# Fitting a minibinder to a PfpI-family protease

The binder covers a patch of an intracellular PfpI-family protease from Ignicoccus where two helices present hydrophobic side chains, bordered by loops bearing charged residues and a tryptophan. The 70-residue minibinder meets this surface with its β-strands. Every structure and binding outcome described here is computed rather than measured.

Target sequence: MRAVILVGPMVDEYEVVVPYSLFKAYGFEVDIASFKAGEEVVGKRGVKLELVPNKSFSELKADEYDAVIIAGGYAPDKVRRDENVKRFVREMYEKGKLVLSICHGGWVLISAGVAKGKKVTGSKGIWDDLRNAGAEPVDEPLVIDGNVVSVKTWREFDHLIKNFDKVLKAIKGTSG

Starting binder: MKIRVAEEEGDTMFLIVEVNGKKLYVLVKFDKSGDIAEVYIIDPEKGIIGMFNVKKEEILEEIKKHAKKQ

Predicted structure:
């Protein structure tokens, strides 16, 4: 099974390294994707990421992945604008693959057109945007709504870790 | 071995442990009293290598124990 974490400038580094480790522990091959492959991404916390993007957004094909993870921080504000990202996330959602958003990652759900009618959590800073896009913001650490899963912030990763088996059940279709 | 607090917010801490050229990440979640914590030790290559409850004063000793196994 394969997963990809979407990152960009000012990403929350904790929201990259923890999901990366968690998906690998469950047997996933995990890619890191950004605007350009091979270039170091500078995060918001000043903690150097050990994980350099090995994919560009333009290379992403939904048929090759079982999960997409949208790391938060400030990065989603720029990531949500990329036409390859919007198409990829929408296709992942439509194919019943796991779409996991963290913190401000819900901005990407909105821009990809997959938030409407969904229960979603995340940073309170995006809740008005979620509501205006037709989603229902929910004040819970972890929300599972079909194949769309969301986590408030890195502080609630204990809930993601403890419930990861339930999160993986959101994967509906695989290429295997 | 170096252990540093990278972030502390509310009942939650994120620590970075450097040992033998490797980094481990540690999530610490305190209970309401602040006396007991649930600790998650995360190896970026192996995944979650420790998950346990400890008294506040024992957190560093338990982190060191798990880090030395690596």
């Amino acid at each position: 099974m394969r997963a990809v974490i979407l990152v960009g400038p000012m990403v929350d580094e904790y929201e990259v390294v923890v999901p990366y480790s968690l998906f690998k522990a469950y047997g996933f091959e995990v890619d890191i994707a950004s605007f350009k492959a091979g270039e170091e991404v500078v995060g918001k916390r000043g903690v150097k990421l050990e994980l350099v993007p090995n994919k560009s957004f333009s290379e992403l094909k939904a048929d090759e992945y079982d999960a997409v993870i949208i790391a938060g921080g400030y990065a989603p504000d720029k990531v949500r604008r990329d036409e390859n990202v919007k198409r990829f996330v929408r296709e992942m959602y439509e194919k019943g693959k796991l779409v996991l958003s963290i913190c401000h990652g819900g901005w990407v759900l909105i821009s990809a057109g997959v938030a409407k009618g969904k229960k979603v959590t995340g940073s309170k800073g995006i809740w008005d945007d979620l509501r205006n896009a037709g989603a229902e913001p929910v004040d819970e650490p972890l929300v599972i709504d079909g194949n769309v899963v969301s986590v408030k912030t890195w502080r609630e990763f204990d809930h993601l870790i403890k419930n990861f088996d339930k999160v993986l059940k959101a994967i509906k279709g695989t290429s295997g | 071995m170096k252990i540093r607090v990278a972030e502390e917010e509310g009942d939650t801490m994120f620590l970075i442990v450097e040992v033998n050229g490797k980094k481990l990440y540690v999530l610490v979640k305190f209970d309401k009293s602040g006396d007991i914590a649930e600790v998650y030790i995360i190896d970026p290559e192996k995944g979650i290598i420790g998950m346990f409850n400890v008294k506040k004063e024992e957190i560093l000793e338990e982190i060191k124990k798990h880090a030395k196994k690596q």

Each mutant is compared with the parent sequence, the best design so far. Replacements are always in the binder and are carried forward only where stated.

## Glu9→Asp and Pro44→Met

With Glu9→Asp and Pro44→Met, predicted binding stays about where it was. The shorter Asp9 keeps the salt bridge to target Arg155. Met44 rests against target Val17 and Tyr20, but binder Ile42 leaves target Val18, so the changes may offset one another.

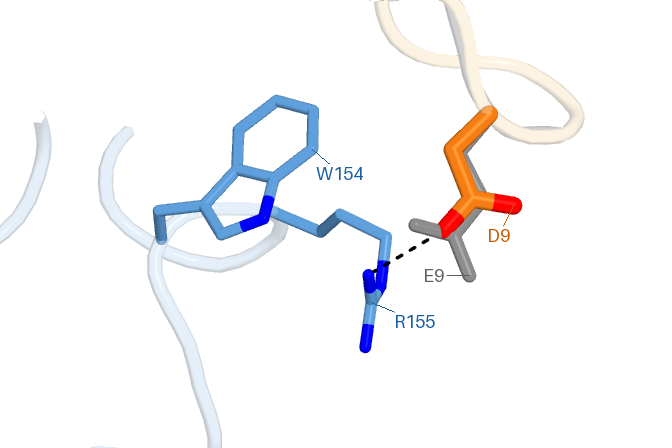
Glu9→Asp beside target Trp154 and Arg155, with the old side chain gray, the new one orange and target residues blue. Throughout, dashed lines are the polar contacts of just the one model drawn; a bond that most other predictions lack is treated as absent in the text.

## Lys23→Ala, Tyr25→Leu and Ile42→Lys

Combining Lys23→Ala, Tyr25→Leu and Ile42→Lys gives a large loss of predicted affinity. In the parent, Tyr25 and Ile42 cover target Val17 and Val18; the mutant cannot be placed reliably. Burying a lysine against valine is plausibly costly, though its effect is not isolated.

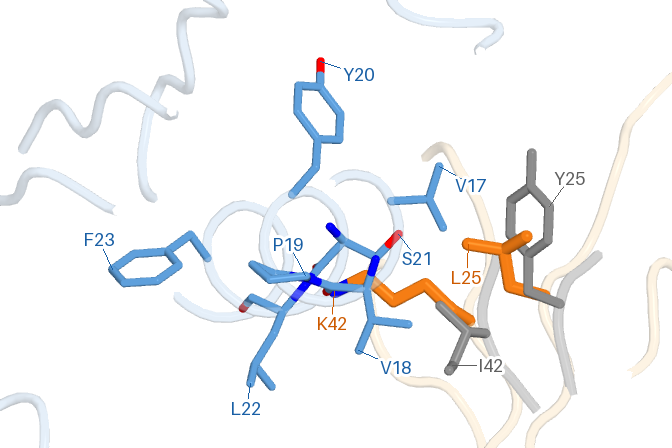
Ile42→Lys and Tyr25→Leu overlaid on the parent's pose, near target Val17 through Phe23.

## Glu7→Asp, Leu27→Ile and Asp43→Ser

Glu7→Asp, Leu27→Ile and Asp43→Ser render the binder stickier in the prediction. Asp7 retains the salt bridge to target Arg45 and adds a hydrogen bond to target Tyr14. Ile27 keeps target Phe157 but gives up Trp154, while Ser43 remains peripheral. Elsewhere, binder Gly47 gains a backbone hydrogen bond with target Ala25. Credit cannot be divided, and all three replacements enter the parent sequence.

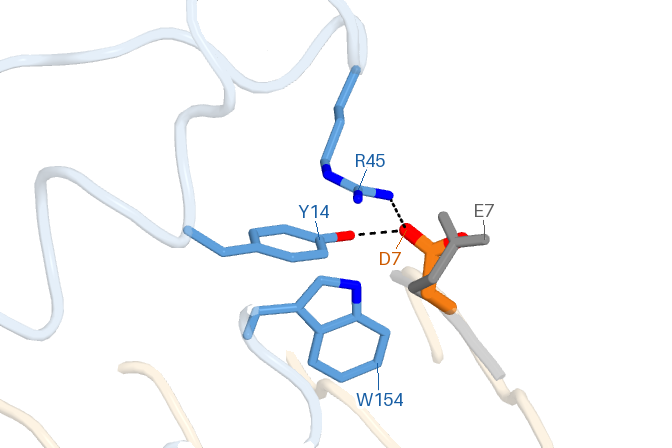
Glu7→Asp with target Tyr14, Arg45 and Trp154.

## Lys23→Gln and Tyr40→Glu

When it comes to Lys23→Gln with Tyr40→Glu, predicted binding gets far worse. Position 23 loses its salt bridge to target Glu50. Glu40 still reaches target Ile161 but no longer lies against Asp158, perhaps because the two carboxylates repel.

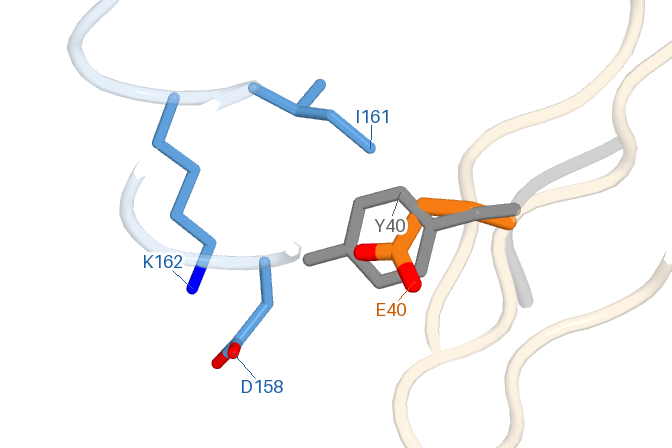
Tyr40→Glu with target Asp158, Ile161 and Lys162.

## Ala6→Lys, Thr12→Ser and Tyr25→His

The mutant carrying Ala6→Lys, Thr12→Ser and Tyr25→His shows a large loss of computed affinity. Lys6 gains a hydrogen bond to the backbone of target Arg45, and Ser12 keeps threonine's partners. However, His25 only grazes target Val17, and binder Ile16 and Ile49 lose hydrophobic contacts, which may outweigh the new bond.

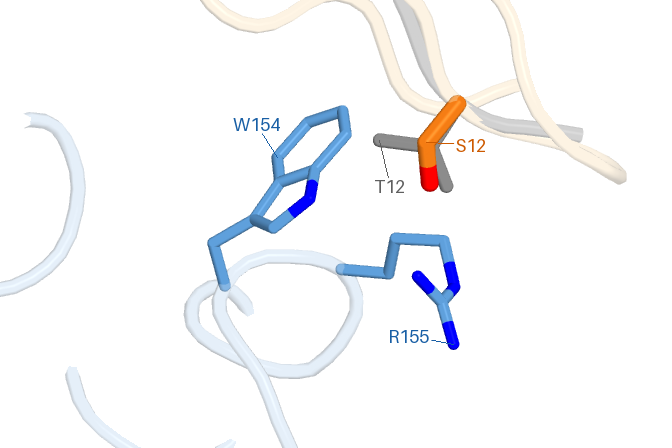
Thr12→Ser with target Trp154 and Arg155.

## Ile42→Val and Ile48→Lys

Ile42→Val and Ile48→Lys are predicted to make the binder stickier. Although smaller, Val42 touches target Ser21 and Ile161 as well as Val18, suggesting that the sheet seats more snugly. Position 48 hardly meets the target before or after. Both replacements join the parent sequence.

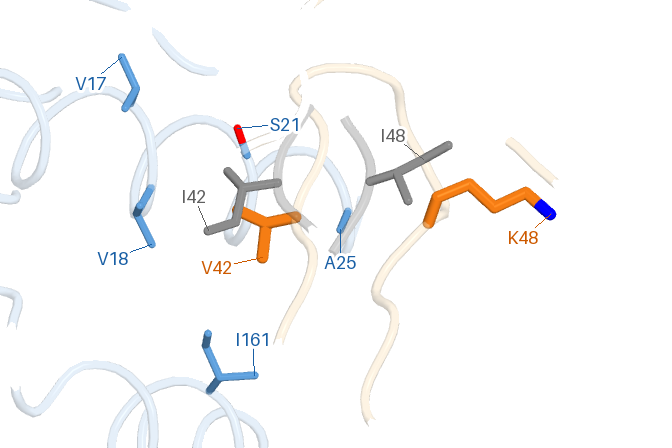
Ile42→Val and Ile48→Lys with target Val18, Ser21, Ala25 and Ile161.

## Asp7→Glu, Phe14→Ile and His66→Arg

With Asp7→Glu, Phe14→Ile and His66→Arg, modelled binding gets far worse. Glu7 keeps aspartate's partners, and position 66 stays off the interface. Ile14 lacks phenylalanine's contact with target Val18, which binder Val42 also loses, so poorer coverage of this valine may contribute.

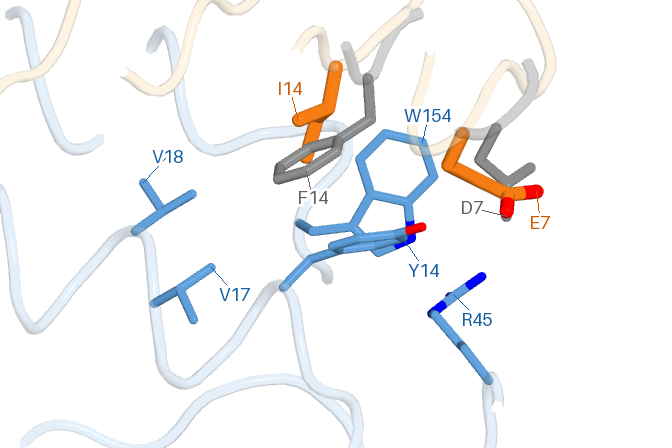
Asp7→Glu and Phe14→Ile with target Tyr14, Val18, Arg45 and Trp154.

## Asp7→Glu, Val19→Lys and Lys48→Ile

Asp7→Glu, Val19→Lys and Lys48→Ile lead to a loss of predicted affinity. Ile48 gains contact with target Leu22, but binder Ala6 loses its backbone hydrogen bond to target Tyr14. Position 19 has no lasting target contact, so any effect there is probably indirect.

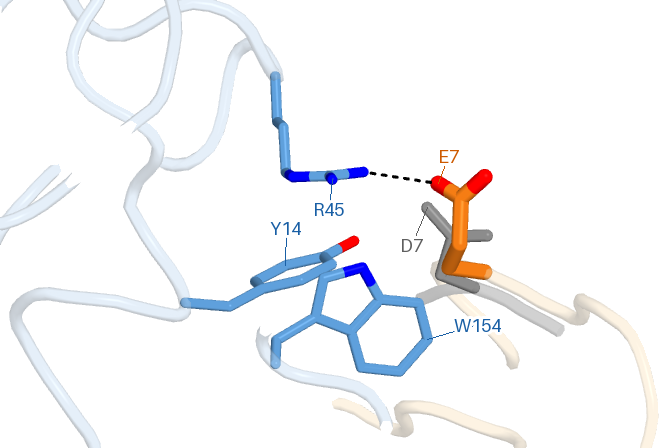
Asp7→Glu with target Tyr14, Arg45 and Trp154.

## Asp7→Glu and Phe30→Lys

Asp7→Glu and Phe30→Lys leave the binder less sticky in the prediction. Position 7 keeps its partners, position 30 remains outside the interface, and binder Ile49 trades target Tyr26 for Leu22. These contacts do not explain the decline.

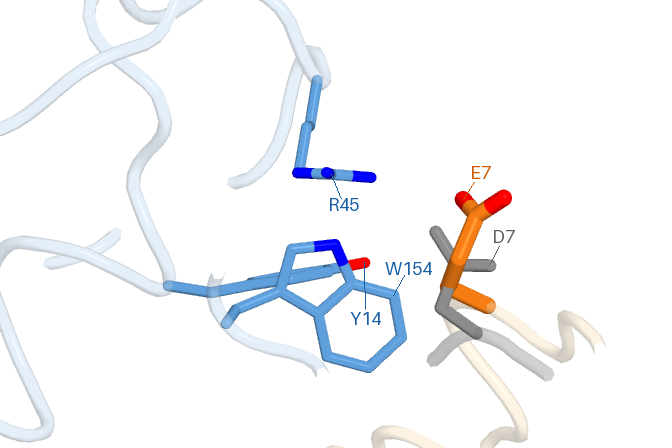
Asp7→Glu beside target Tyr14, Arg45 and Trp154.

## Tyr25→Trp, Glu38→Val and Lys48→Val

For Tyr25→Trp, Glu38→Val and Lys48→Val, predicted binding gets far worse. No dependable pose emerges, so the new contacts are unknown. Tryptophan may be too bulky where tyrosine meets target Val17, but either new valine could also be responsible.

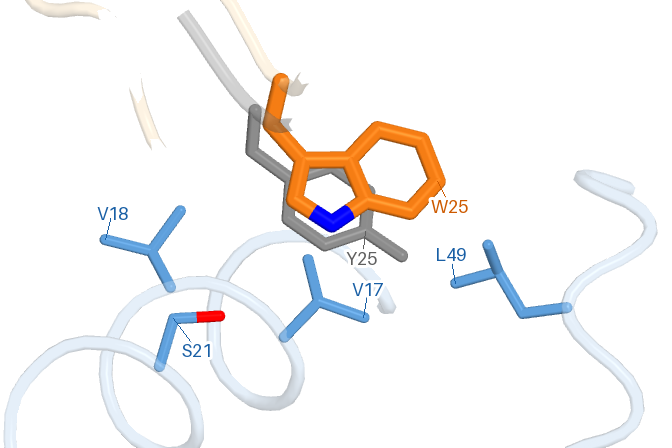
Tyr25→Trp with target Val17, Val18, Ser21 and Leu49.

## Lys29→Arg, Phe30→Glu and Ile49→Val

The combination of Lys29→Arg, Phe30→Glu and Ile49→Val loses computed affinity. Arg29 preserves the hydrogen bond to the backbone of target Arg155 and adds a salt bridge to target Asp158. Val49, however, merely brushes the surface, whereas isoleucine lies against target Ala25 and Tyr26. That lost packing, or an effect of Glu30 on the binder's fold, may dominate.

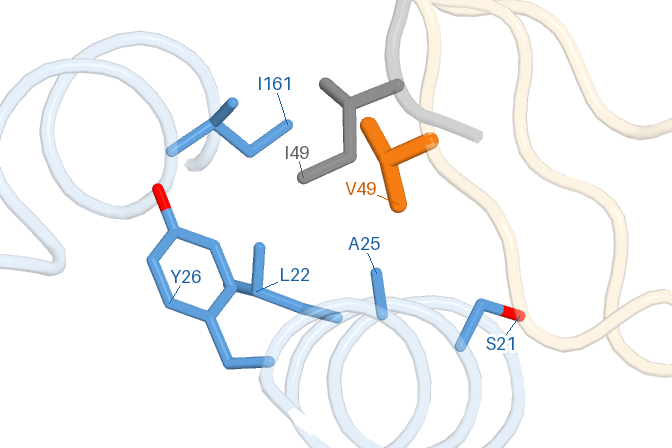
Ile49→Val with target Leu22, Ala25, Tyr26 and Ile161.

## Asp7→Trp, Val42→Tyr and Lys46→Asp

Asp7→Trp, Val42→Tyr and Lys46→Asp are predicted to render the binder far less sticky. Trp7 forfeits the salt bridge to target Arg45, and Asp46 loses touch with target Gly27. Tyr42 keeps valine's partners, but its bulk may explain why binder Phe14 leaves target Val18.

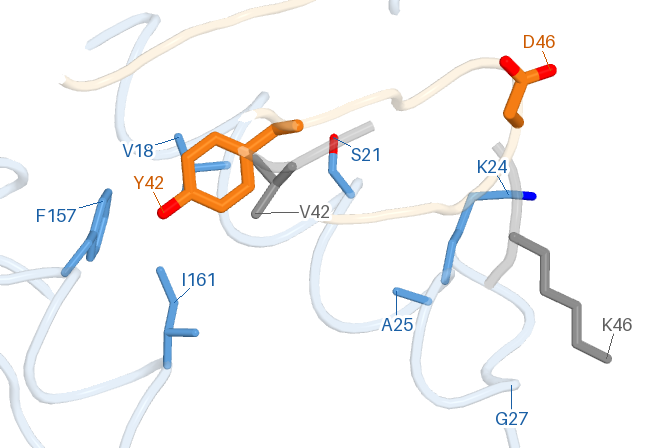
Val42→Tyr and Lys46→Asp with target Val18, Ser21, Gly27 and Ile161.

## Asp7→Glu and Phe14→Ile

With just Asp7→Glu and Phe14→Ile, modelled binding gets far worse. Binder positions 14 and 42 again lose target Val18, and new contacts from binder Tyr25 apparently do not compensate. The earlier decline with this pair therefore does not require His66→Arg.

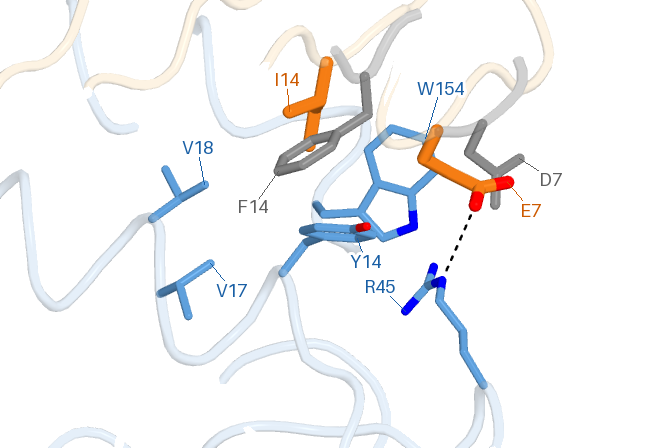
Asp7→Glu and Phe14→Ile beside target Tyr14, Val18, Arg45 and Trp154.

## Asp7→Glu, Phe14→Ile and Gly50→Glu

Asp7→Glu, Phe14→Ile and Gly50→Glu give a gain in predicted affinity. Ile14 still misses target Val18, but Glu7 adds packing to its salt bridge with target Arg45. Binder Ile16 and Tyr25 now reach target Val47, and the latter also meets target Tyr14.

Only Gly50→Glu distinguishes this mutant from the previous one, so it accounts for the reversal, despite making no stable target contact. Replacing a flexible glycine may steady the strand. All three replacements enter the parent sequence.

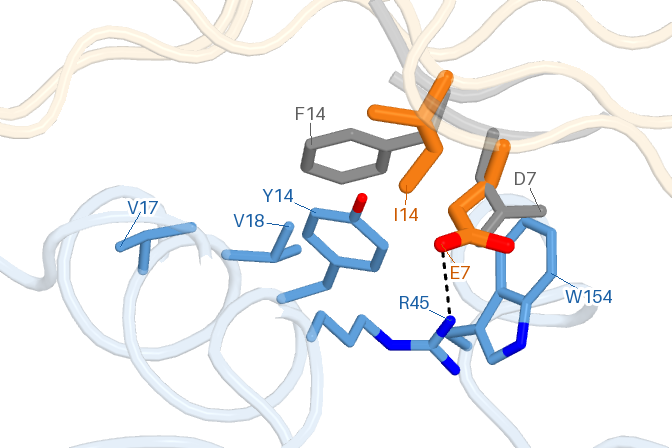
Asp7→Glu and Phe14→Ile near target Tyr14, Val18, Arg45 and Trp154.

## Ile49→Val and Asn53→Asp

Ile49→Val and Asn53→Asp make the binder far less sticky in the prediction. Ile49 nestles against target Ser21, Leu22 and Ile161; valine holds none of these contacts, and the pose shifts. Position 53 is off the interface either way, making the shortened side chain the likelier cause.

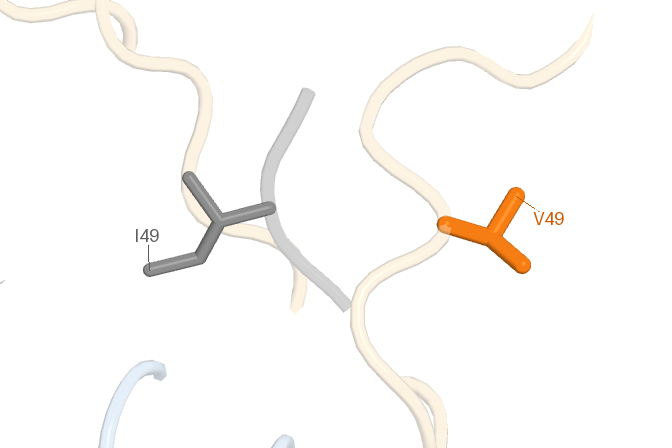
Ile49→Val, with the parent binder overlaid on the new pose.

## The final design and what the target wants

The best design is the mutant made with Asp7→Glu, Phe14→Ile and Gly50→Glu. It is predicted to bind far better than the start, with a confidently modelled interface. Position 7 is back to glutamate, leaving Phe14→Ile, Leu27→Ile, Ile42→Val, Asp43→Ser, Ile48→Lys and Gly50→Glu as the net changes.

Final binder: MKIRVAEEEGDTMILIVEVNGKKLYVIVKFDKSGDIAEVYIVSPEKGKIEMFNVKKEEILEEIKKHAKKQ

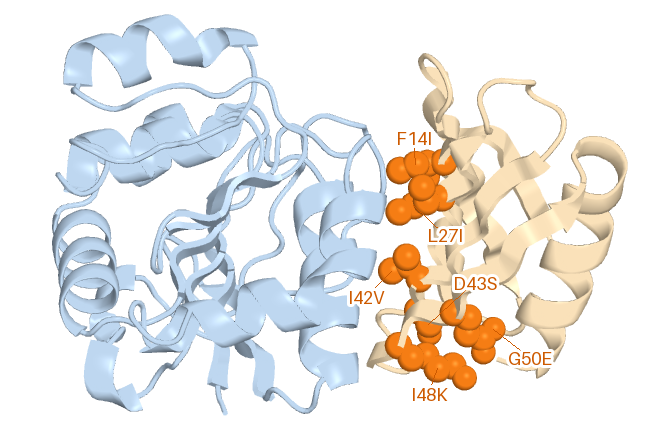
The final complex, with the target pale blue, the binder pale orange and side chains that differ from the start as orange spheres.

The predictions favor a closely fitted hydrophobic center: binder Tyr25 on target Val17, Ile27 on target Phe157, a compact Val42 on target Val18, and Tyr40 and Ile49 around target Ile161. At the rim they favor complementary charges, with acids at binder positions 7 and 9 facing target Arg45 and Arg155, and binder Lys29 facing target Asp158. Binder position 14 suits a hydrophobic side chain against target Tyr14 and Trp154, though isoleucine is favored only alongside binder Glu50.

Because replacements come in groups, the cautions are tentative. The predictions disfavor replacing the binder's Tyr25, shortening its Ile49, removing the acid at position 7, placing an acid at 40, or putting a charged or bulky residue at 42.